Q: The target is gamma-glutamylcyclotransferase from Verrucomicrobiota: MGEGIANTIYFAYGSNMCPEQMAARCPGGPALGRAELSDWRFLINTRTYATIEPSPGAVTHGVLWSLTLRHITELDRYEAVVEGMYHKTSLIVQKAGDPVEALVYIDSVCELGQPKPGYLQTILDGAANFALPTEYIADLARDWGEANATSGPRE

The starting minibinder is: QLTEQERQDLAFDEFRRRLLRRRARRRRSSDDDDDDAAAIAADIDLYLREFQQNYPDVTLDFG

In silico complex, binder last:
Amino acid sequence: MGEGIANTIYFAYGSNMCPEQMAARCPGGPALGRAELSDWRFLINTRTYATIEPSPGAVTHGVLWSLTLRHITELDRYEAVVEGMYHKTSLIVQKAGDPVEALVYIDSVCELGQPKPGYLQTILDGAANFALPTEYIADLARDWGEANATSGPRE
Amino acid sequence: QLTEQERQDLAFDEFRRRLLRRRARRRRSSDDDDDDAAAIAADIDLYLREFQQNYPDVTLDFG
Repeated sequence: MGEGIANTIYFAYGSNMCPEQMAARCPGGPALGRAELSDWRFLINTRTYATIEPSPGAVTHGVLWSLTLRHITELDRYEAVVEGMYHKTSLIVQKAGDPVEALVYIDSVCELGQPKPGYLQTILDGAANFALPTEYIADLARDWGEANATSGPRE
Repeated sequence: QLTEQERQDLAFDEFRRRLLRRRARRRRSSDDDDDDAAAIAADIDLYLREFQQNYPDVTLDFG
């Protein structure tokens, strides 16, 4: 005995909050509900996708998923980990006030950009489905909606 | 006829395959076994733009 298969807890803050997307990418991986990551802020980078960066006082909200090793292998593919786009780390998130160690995918590109068409809506739909705080959802829609263009080119 | 999910998977696989081939070509022309982070980042940015332009009806969602 002693071989209970322990799932990995995964914290999604971007498009993988969407239940339909995760059902396709990680079939049978249950959602555990909403969680919060303190001192990190959400952003859309110049690659047009979500990432997070350290930011004292900020909070990133997201969804926890309970995933098998096979699910993580598929997520690594969808995040282009081997190719060097996103990388994996372990962070402590809060679920209903309890600390939980979670897998997180992060892109180190933190220059501000705009989401590609449809991407923000996928994030907002996932956030609404898991009842993330109403003010957080409103802030995402306001900060990253189509009217917000990044000024001043970096390159 | 391919399903939406099958088209998405093919796009992800093609994007990833092109990145890995580009990295392999760079290694053959460089003596450093550590990947050049700037070159990898530039390839990602280039191929993302190309794939978003060429596959606008296919979801290629990261993050």

All structures and binding effects here are computed estimates that experiments would have to confirm.

How does the binder fare with F12N, L19V and D61Q?

A: It ranks far worse than the start, which remains the incumbent. Binder Phe12 rests against target Tyr78, whereas Asn12 hardly reaches it. Val19 still meets target Glu83, but Gln61 gives up a salt bridge to target Lys116 and packing against Tyr119. Losing the aromatic contact may matter, though no replacement is isolated.

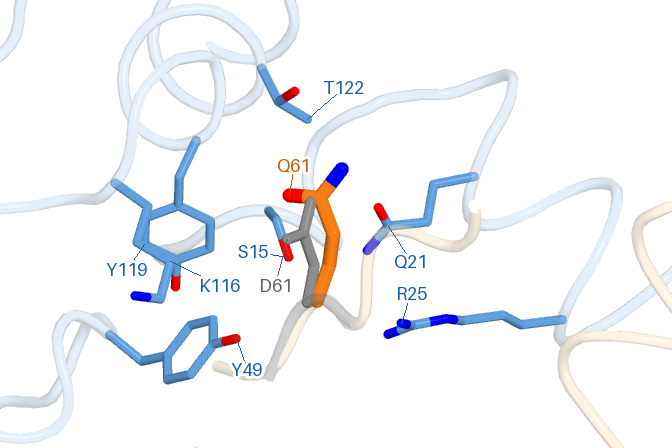
D61Q near target Arg25, Lys116 and Tyr119, with the old side chain gray, the new one orange and target residues blue. Throughout, dashed lines are the polar contacts of just the one model drawn; the text goes by what most predictions agree on, which may be fewer bonds.

Q: What about D9E, F12Y and F62Y?

A: This variant also ranks far worse. Glu9 gains a salt bridge to target Arg77, Tyr12 hydrogen-bonds to target Arg25, and Tyr62 keeps the phenylalanine's contacts, although binder Leu20 and Arg23 lose some. The contacts offer no clear explanation; burying the added hydroxyl at 62 might be costly.

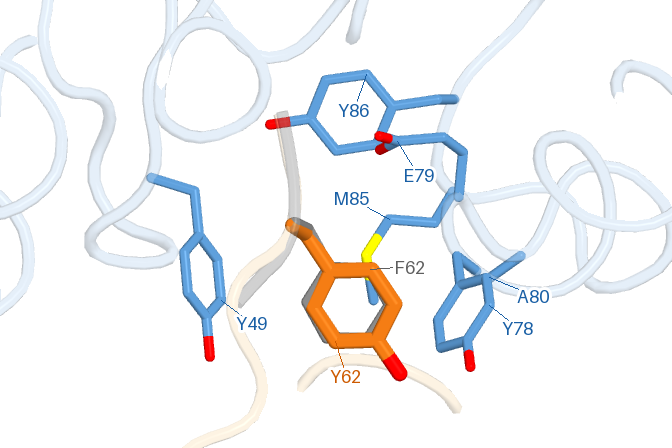
F62Y among target Tyr49, Tyr78, Met85 and Tyr86.

Q: And Q52E, F62M and G63A?

A: It ranks worse. Glu52 loses the glutamine's hydrogen bonds to target Thr48 and Tyr49. Met62 still touches target Tyr49, Met85 and Tyr86 but leaves Tyr78 and Glu79, suggesting that a flexible chain fills this pocket less well than a ring. Ala63 adds packing against target Tyr13 and Tyr86.

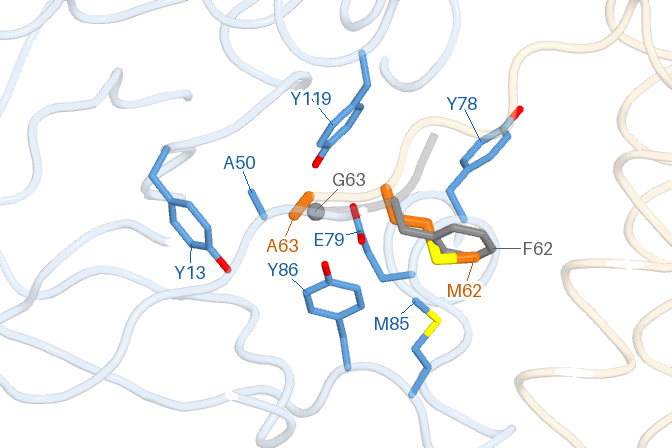
F62M and G63A with target Tyr13, Met85 and Tyr86.

Q: How do F12L, F15P and F62V do?

A: Together they rank far worse, and the binder cannot be placed reliably. The original rings lie against target residues including Tyr78 and Met85. Smaller side chains probably cover that surface poorly, and proline may disrupt the first helix.

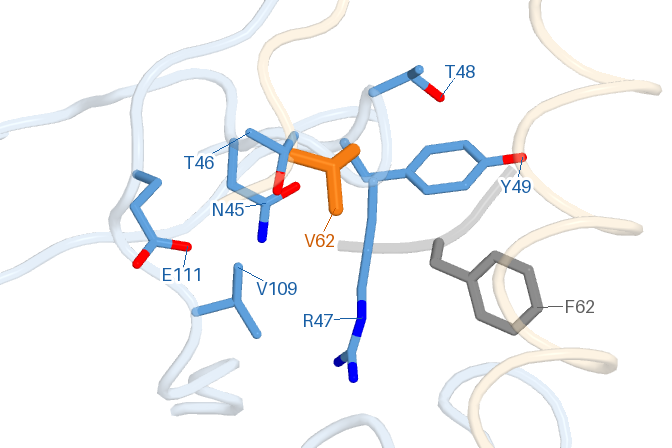
F62V, overlaid on the incumbent's pose, with target Arg47, Thr48 and Tyr49.

Q: What happens with F12Q, R16D, R23Y and D61Q?

A: The result ranks far worse. Binder Arg16 forms a salt bridge with target Glu83, while Asp16 puts a negative charge beside it. Tyr23 loses the arginine's hydrogen bonds to the target backbone at Val82 and Glu83, so this acidic loop seems to suit arginines. Gln12 retains contact with target Tyr78, and Gln61 moves against target Ser15, Gln21 and Thr122.

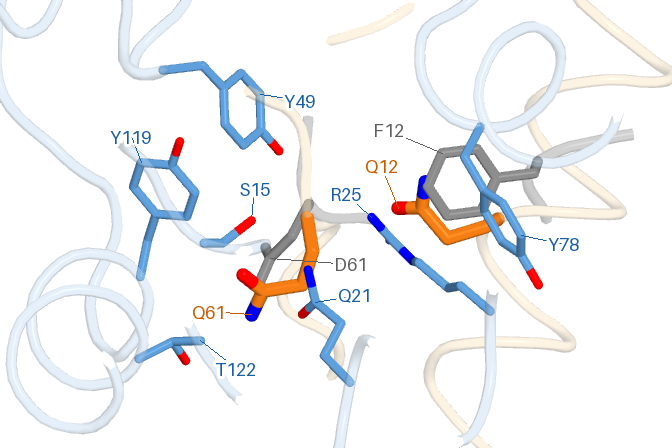
D61Q and F12Q with target Ser15, Gln21, Tyr78 and Thr122.

Q: And R16A, I40T, L60I and F62I?

A: That combination ranks far worse, with no dependable binding arrangement. Alanine cannot reproduce the salt bridge from binder Arg16 to target Glu83, and branched Ile62 may fit poorly where a flat ring sits among the target's tyrosines.

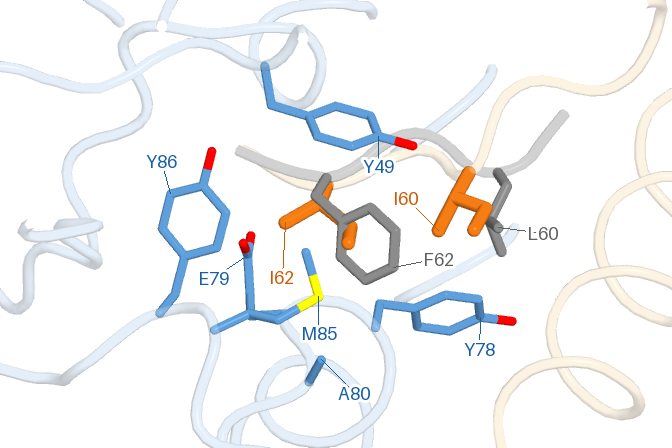
F62I and L60I with target Tyr49, Tyr78 and Tyr86.

Q: What do Q8R and I44T give?

A: A variant that ranks far worse and has an uncertain pose. Binder Ile44, on the second helix, lies against target Arg47 and Met85, where smaller, polar threonine may pack poorly. Gln8 only grazes target Arg25, and arginine there could introduce repulsion.

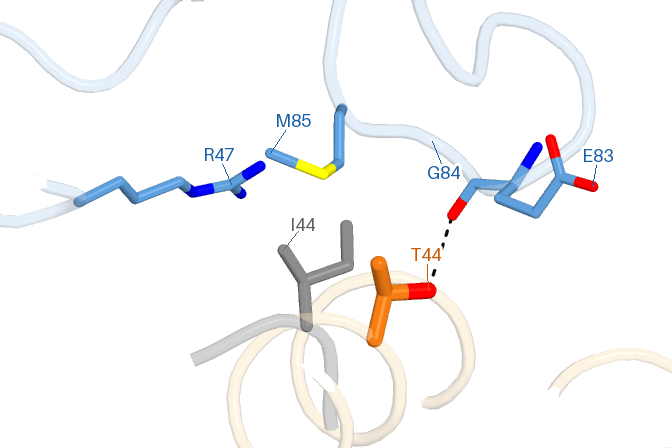
I44T beside target Arg47, Gly84 and Met85.

Q: How about A41S and D61Q?

A: This pair ranks better and becomes the incumbent. Ala41 scarcely reaches target Arg47, whereas Ser41 hydrogen-bonds to it through both side chain and backbone. Gln61 keeps its backbone bond to target Arg25 but loses Lys116 and Tyr119. The serine's bonds plausibly help, although the two replacements are not separated.

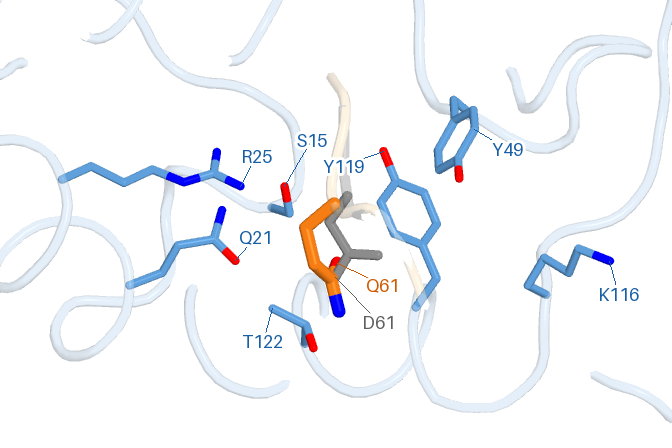
D61Q with target Arg25, Lys116 and Tyr119.

Q: From there, what about S41D, Q61W and G63M?

A: It ranks far worse. Asp41 trades the serine's hydrogen bonds for a salt bridge with target Arg47, Trp61 meets target Tyr49, and Met63 reaches target Tyr13, Glu79, Tyr86 and Tyr105. These added contacts do not explain the drop; perhaps the binder's tail accommodates such bulk only with strain.

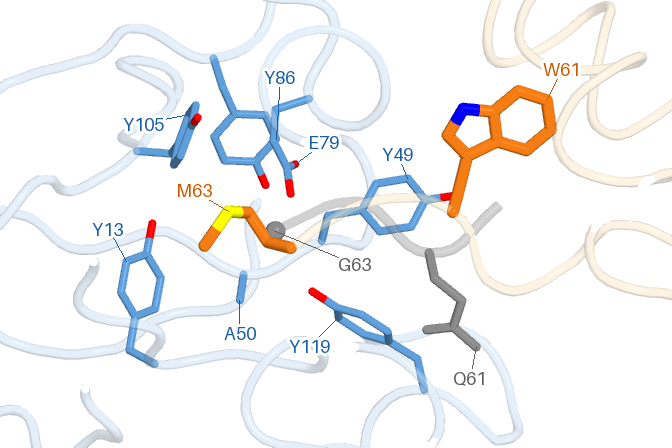
G63M and Q61W with target Tyr13, Tyr49, Tyr86 and Tyr105.

Q: And L19V, F51T and Q52D?

A: The variant ranks better, so all three carry forward. In the incumbent, Gln52 simply leans on target Lys116; Asp52 makes a salt bridge with it, a plausible source of the gain. Val19 stays against target Glu83, and position 51 has no lasting target contact before or after. Binder Arg23 also regains its bond to the backbone of target Val82.

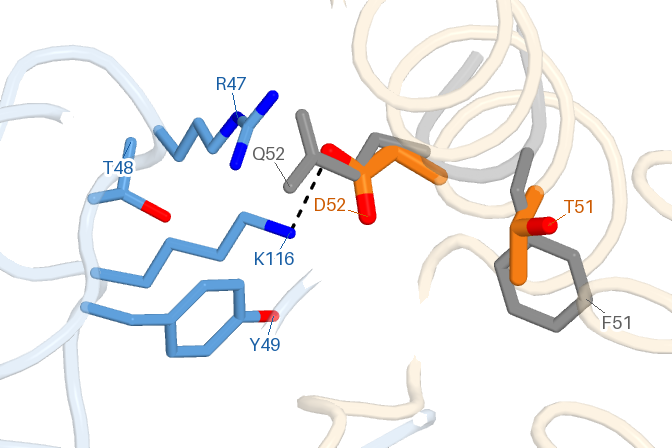
Q52D and F51T with target Tyr49 and Lys116.

Q: Where do F15Y, R16K and Q61K land?

A: They rank far worse, leaving the pose unresolved. Binder Arg16 lies against target Arg77 and Glu83, and Gln61 against target Thr122, while Phe15 is only marginally involved. Lys16 keeps the charge but lacks arginine's broad, flat end, and Lys61 might be repelled by target Arg25.

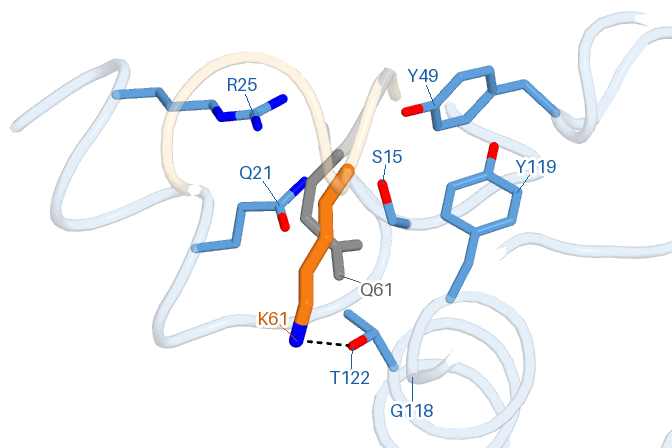
Q61K with target Ser15, Arg25 and Thr122.

Q: What of Q8K, F15L, D45E and L60A?

A: This set ranks far worse, and no trustworthy pose emerges. In the incumbent, Gln8 hydrogen-bonds to target Arg25, Asp45 pairs with target Arg47, and the Leu60 backbone bonds to target Tyr49. Lys8 could repel its partner and Glu45 could be too long, but the cause remains unclear.

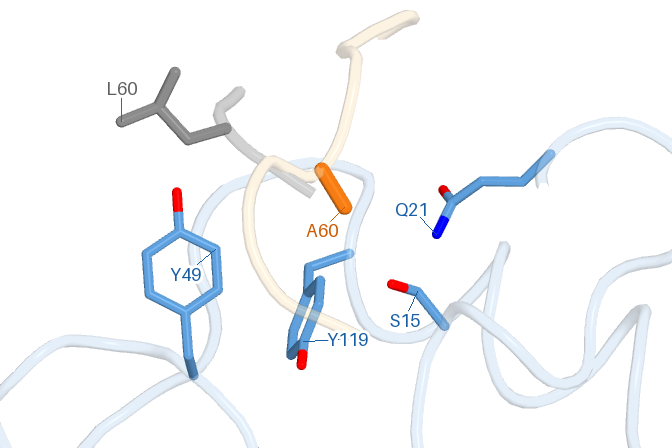
L60A with target Tyr49 and Tyr119.

Q: And R23N, I40R, F62T and G63I?

A: Again the variant ranks far worse, without a reliable placement. Binder Gly63 bonds backbone to backbone with target Gly14, Ser15 and Asn16, a geometry that isoleucine may hinder. Thr62 removes the neighboring ring, and Asn23 is probably too short to reach the target backbone as arginine does.

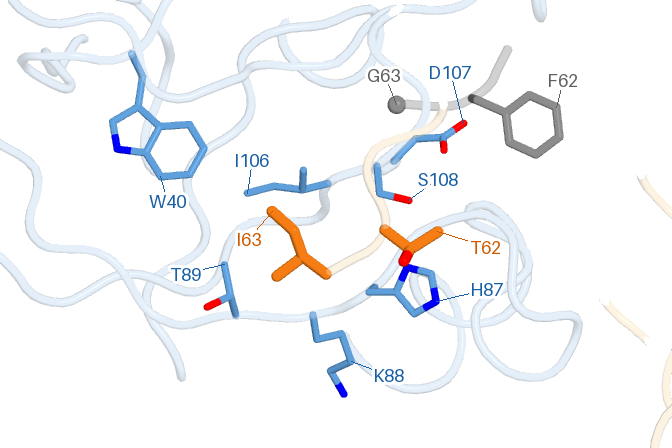
F62T and G63I, overlaid on the incumbent's pose, with target His87, Lys88 and Ile106.

Q: How do F12N, R21E, D43S and G63A compare?

A: They rank far worse, and the binder shifts on the target. Asn12 loses the ring's contact with target Tyr78. Ala63 gains packing against target Tyr13, Ala50 and Tyr86 but drops the backbone bond to Asn16. Glu21 makes no stable contact, and Ser43 just brushes target Glu83. The shift is consistent with Phe12 helping to seat the first helix.

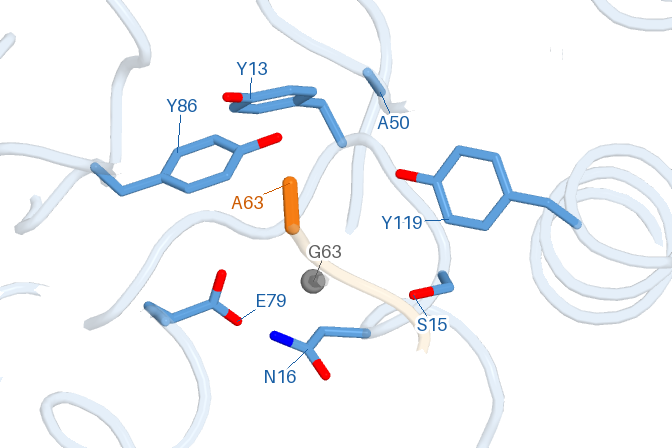
G63A with target Tyr13, Asn16, Ala50 and Tyr86.

Q: What about F12N with R23I and D45N?

A: That ranks far worse, and its position on the target is uncertain. It removes the ring against target Tyr78, the side chain bonding to target Val82 and Glu83, and the charge paired with target Arg47. Both helices probably lose support.

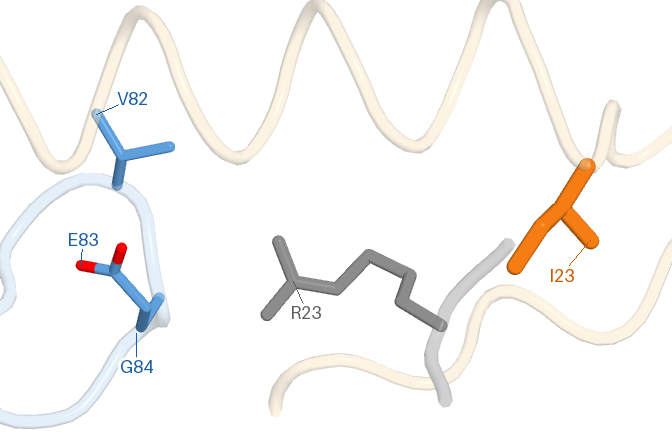
R23I, overlaid on the incumbent's pose, with target Val82, Glu83 and Gly84.

Q: And L10I, D36S, T59V and L60F?

A: This variant ranks better and takes over as the incumbent. Phe60 packs against target Tyr49, where Leu60 offers a backbone hydrogen bond. Val59 keeps the threonine's contacts with target Lys116 and Tyr119, now with a nonpolar side chain. Positions 10 and 36 make no persistent target contact, so improved tail packing is the likelier, though unproven, explanation.

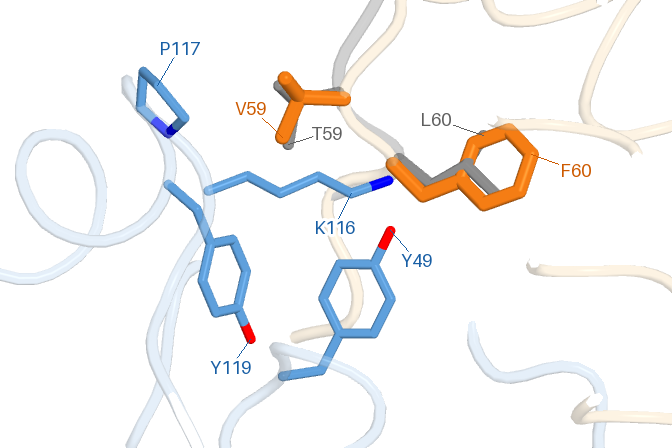
T59V and L60F with target Tyr49, Lys116 and Tyr119.

Q: What do F60H and F62H do?

A: The pair ranks far worse, with no settled pose. Both phenylalanines touch target Tyr49, and binder Phe62 also reaches target Tyr78, Glu79, Met85 and Tyr86. Histidine is aromatic but smaller and more polar, which suggests that at least one site needs a hydrophobic ring.

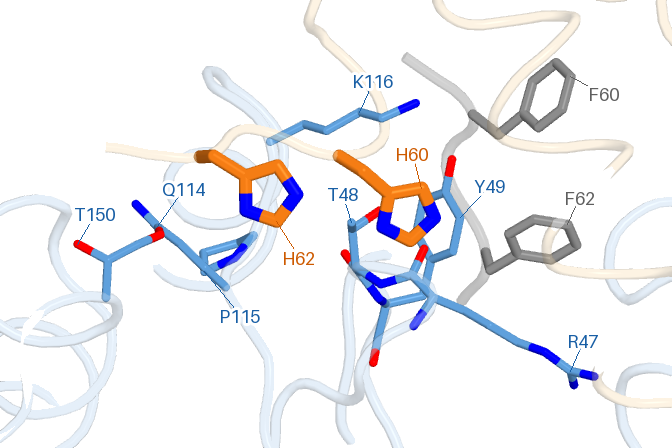
F62H and F60H, overlaid on the incumbent's pose, with target Arg47, Tyr49 and Lys116.

Q: How about F12M, D13M, F60V and F62Q?

A: They rank far worse, and the complex cannot be modelled with confidence. The binder loses rings that face target tyrosines, along with the charge that pairs Asp13 with target Arg77. Any of these losses could contribute.

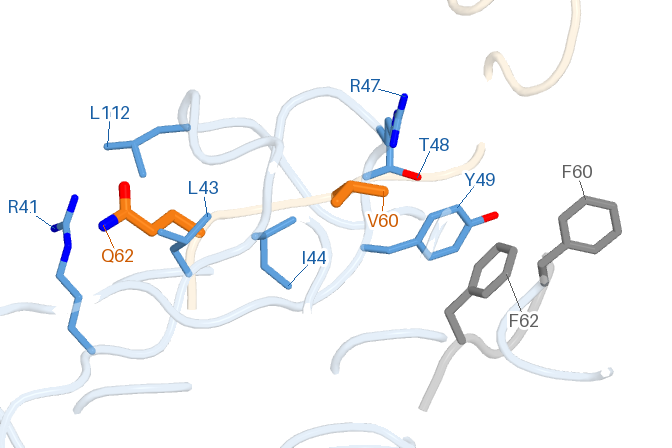
F62Q and F60V, overlaid on the incumbent's pose, with target Arg47, Thr48 and Tyr49.

Q: And D13K, L48D, F62Y and G63N?

A: This variant ranks far worse and lacks a credible pose. Lys13 reverses the charge facing target Arg77, and Asp48 puts a charge where leucine lies against target Arg47 and Met85. Tyr62 and Asn63 may also crowd the pocket that holds the tail.

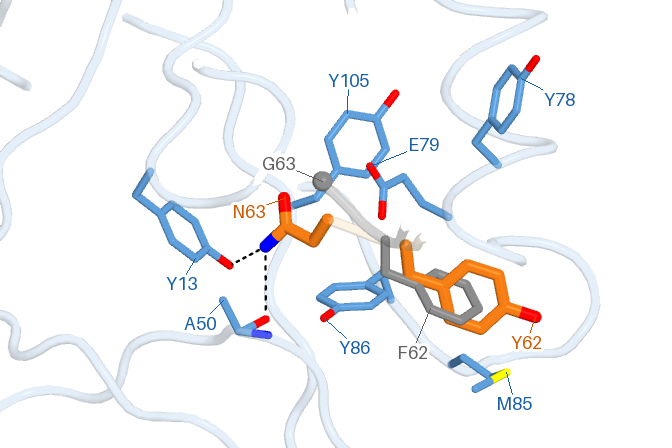
F62Y and G63N with target Tyr13, Glu79 and Tyr86.

Q: Which design stands best overall?

A: The incumbent carrying L10I, L19V, D36S, A41S, F51T, Q52D, T59V, L60F and D61Q. It ranks far better than the start, with a confidently predicted interface.

Its sequence is: QLTEQERQDIAFDEFRRRVLRRRARRRRSSDDDDDSAAAISADIDLYLRETDQNYPDVVFQFG

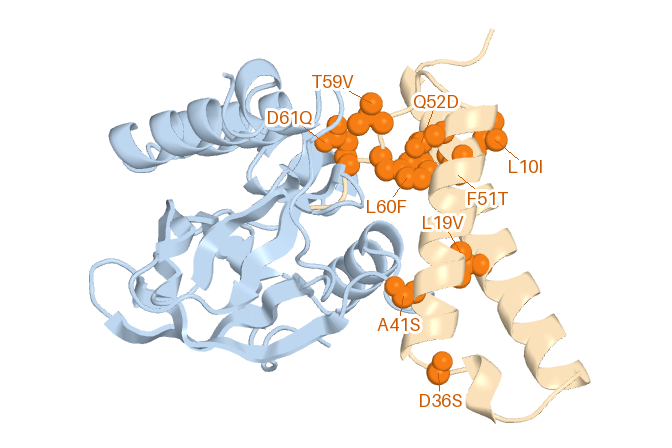
The final complex, with the target pale blue, the binder pale orange and side chains differing from the start as orange spheres.

Q: What does this target want from a binder?

A: The predictions favor a tail with Phe62 among target Tyr49, Tyr78, Glu79, Met85 and Tyr86, followed by Gly63 bonding to the target backbone from Gly14 to Asn16. Nonpolar Val59 and Phe60 flank that site, with Gln61 against target Tyr119 and Thr122.

On the first helix, they favor Phe12 against target Tyr78, acidic Asp13 opposite target Arg77, and Arg16 and Arg23 reaching the loop around target Glu83, where binder Val19 and Leu20 also pack. On the second, Ser41 and Asp45 supply polar partners for target Arg47, hydrophobic Ile44 and Leu48 cover target Met85, and Asp52 pairs with target Lys116.

They disfavor variants that replace binder Phe12 or Phe62, even with tyrosine, enlarge Gly63, make positions 44 or 48 polar, or remove or reverse the helices' paired charges. Because the replacements come in groups, each preference at a single position remains an inference.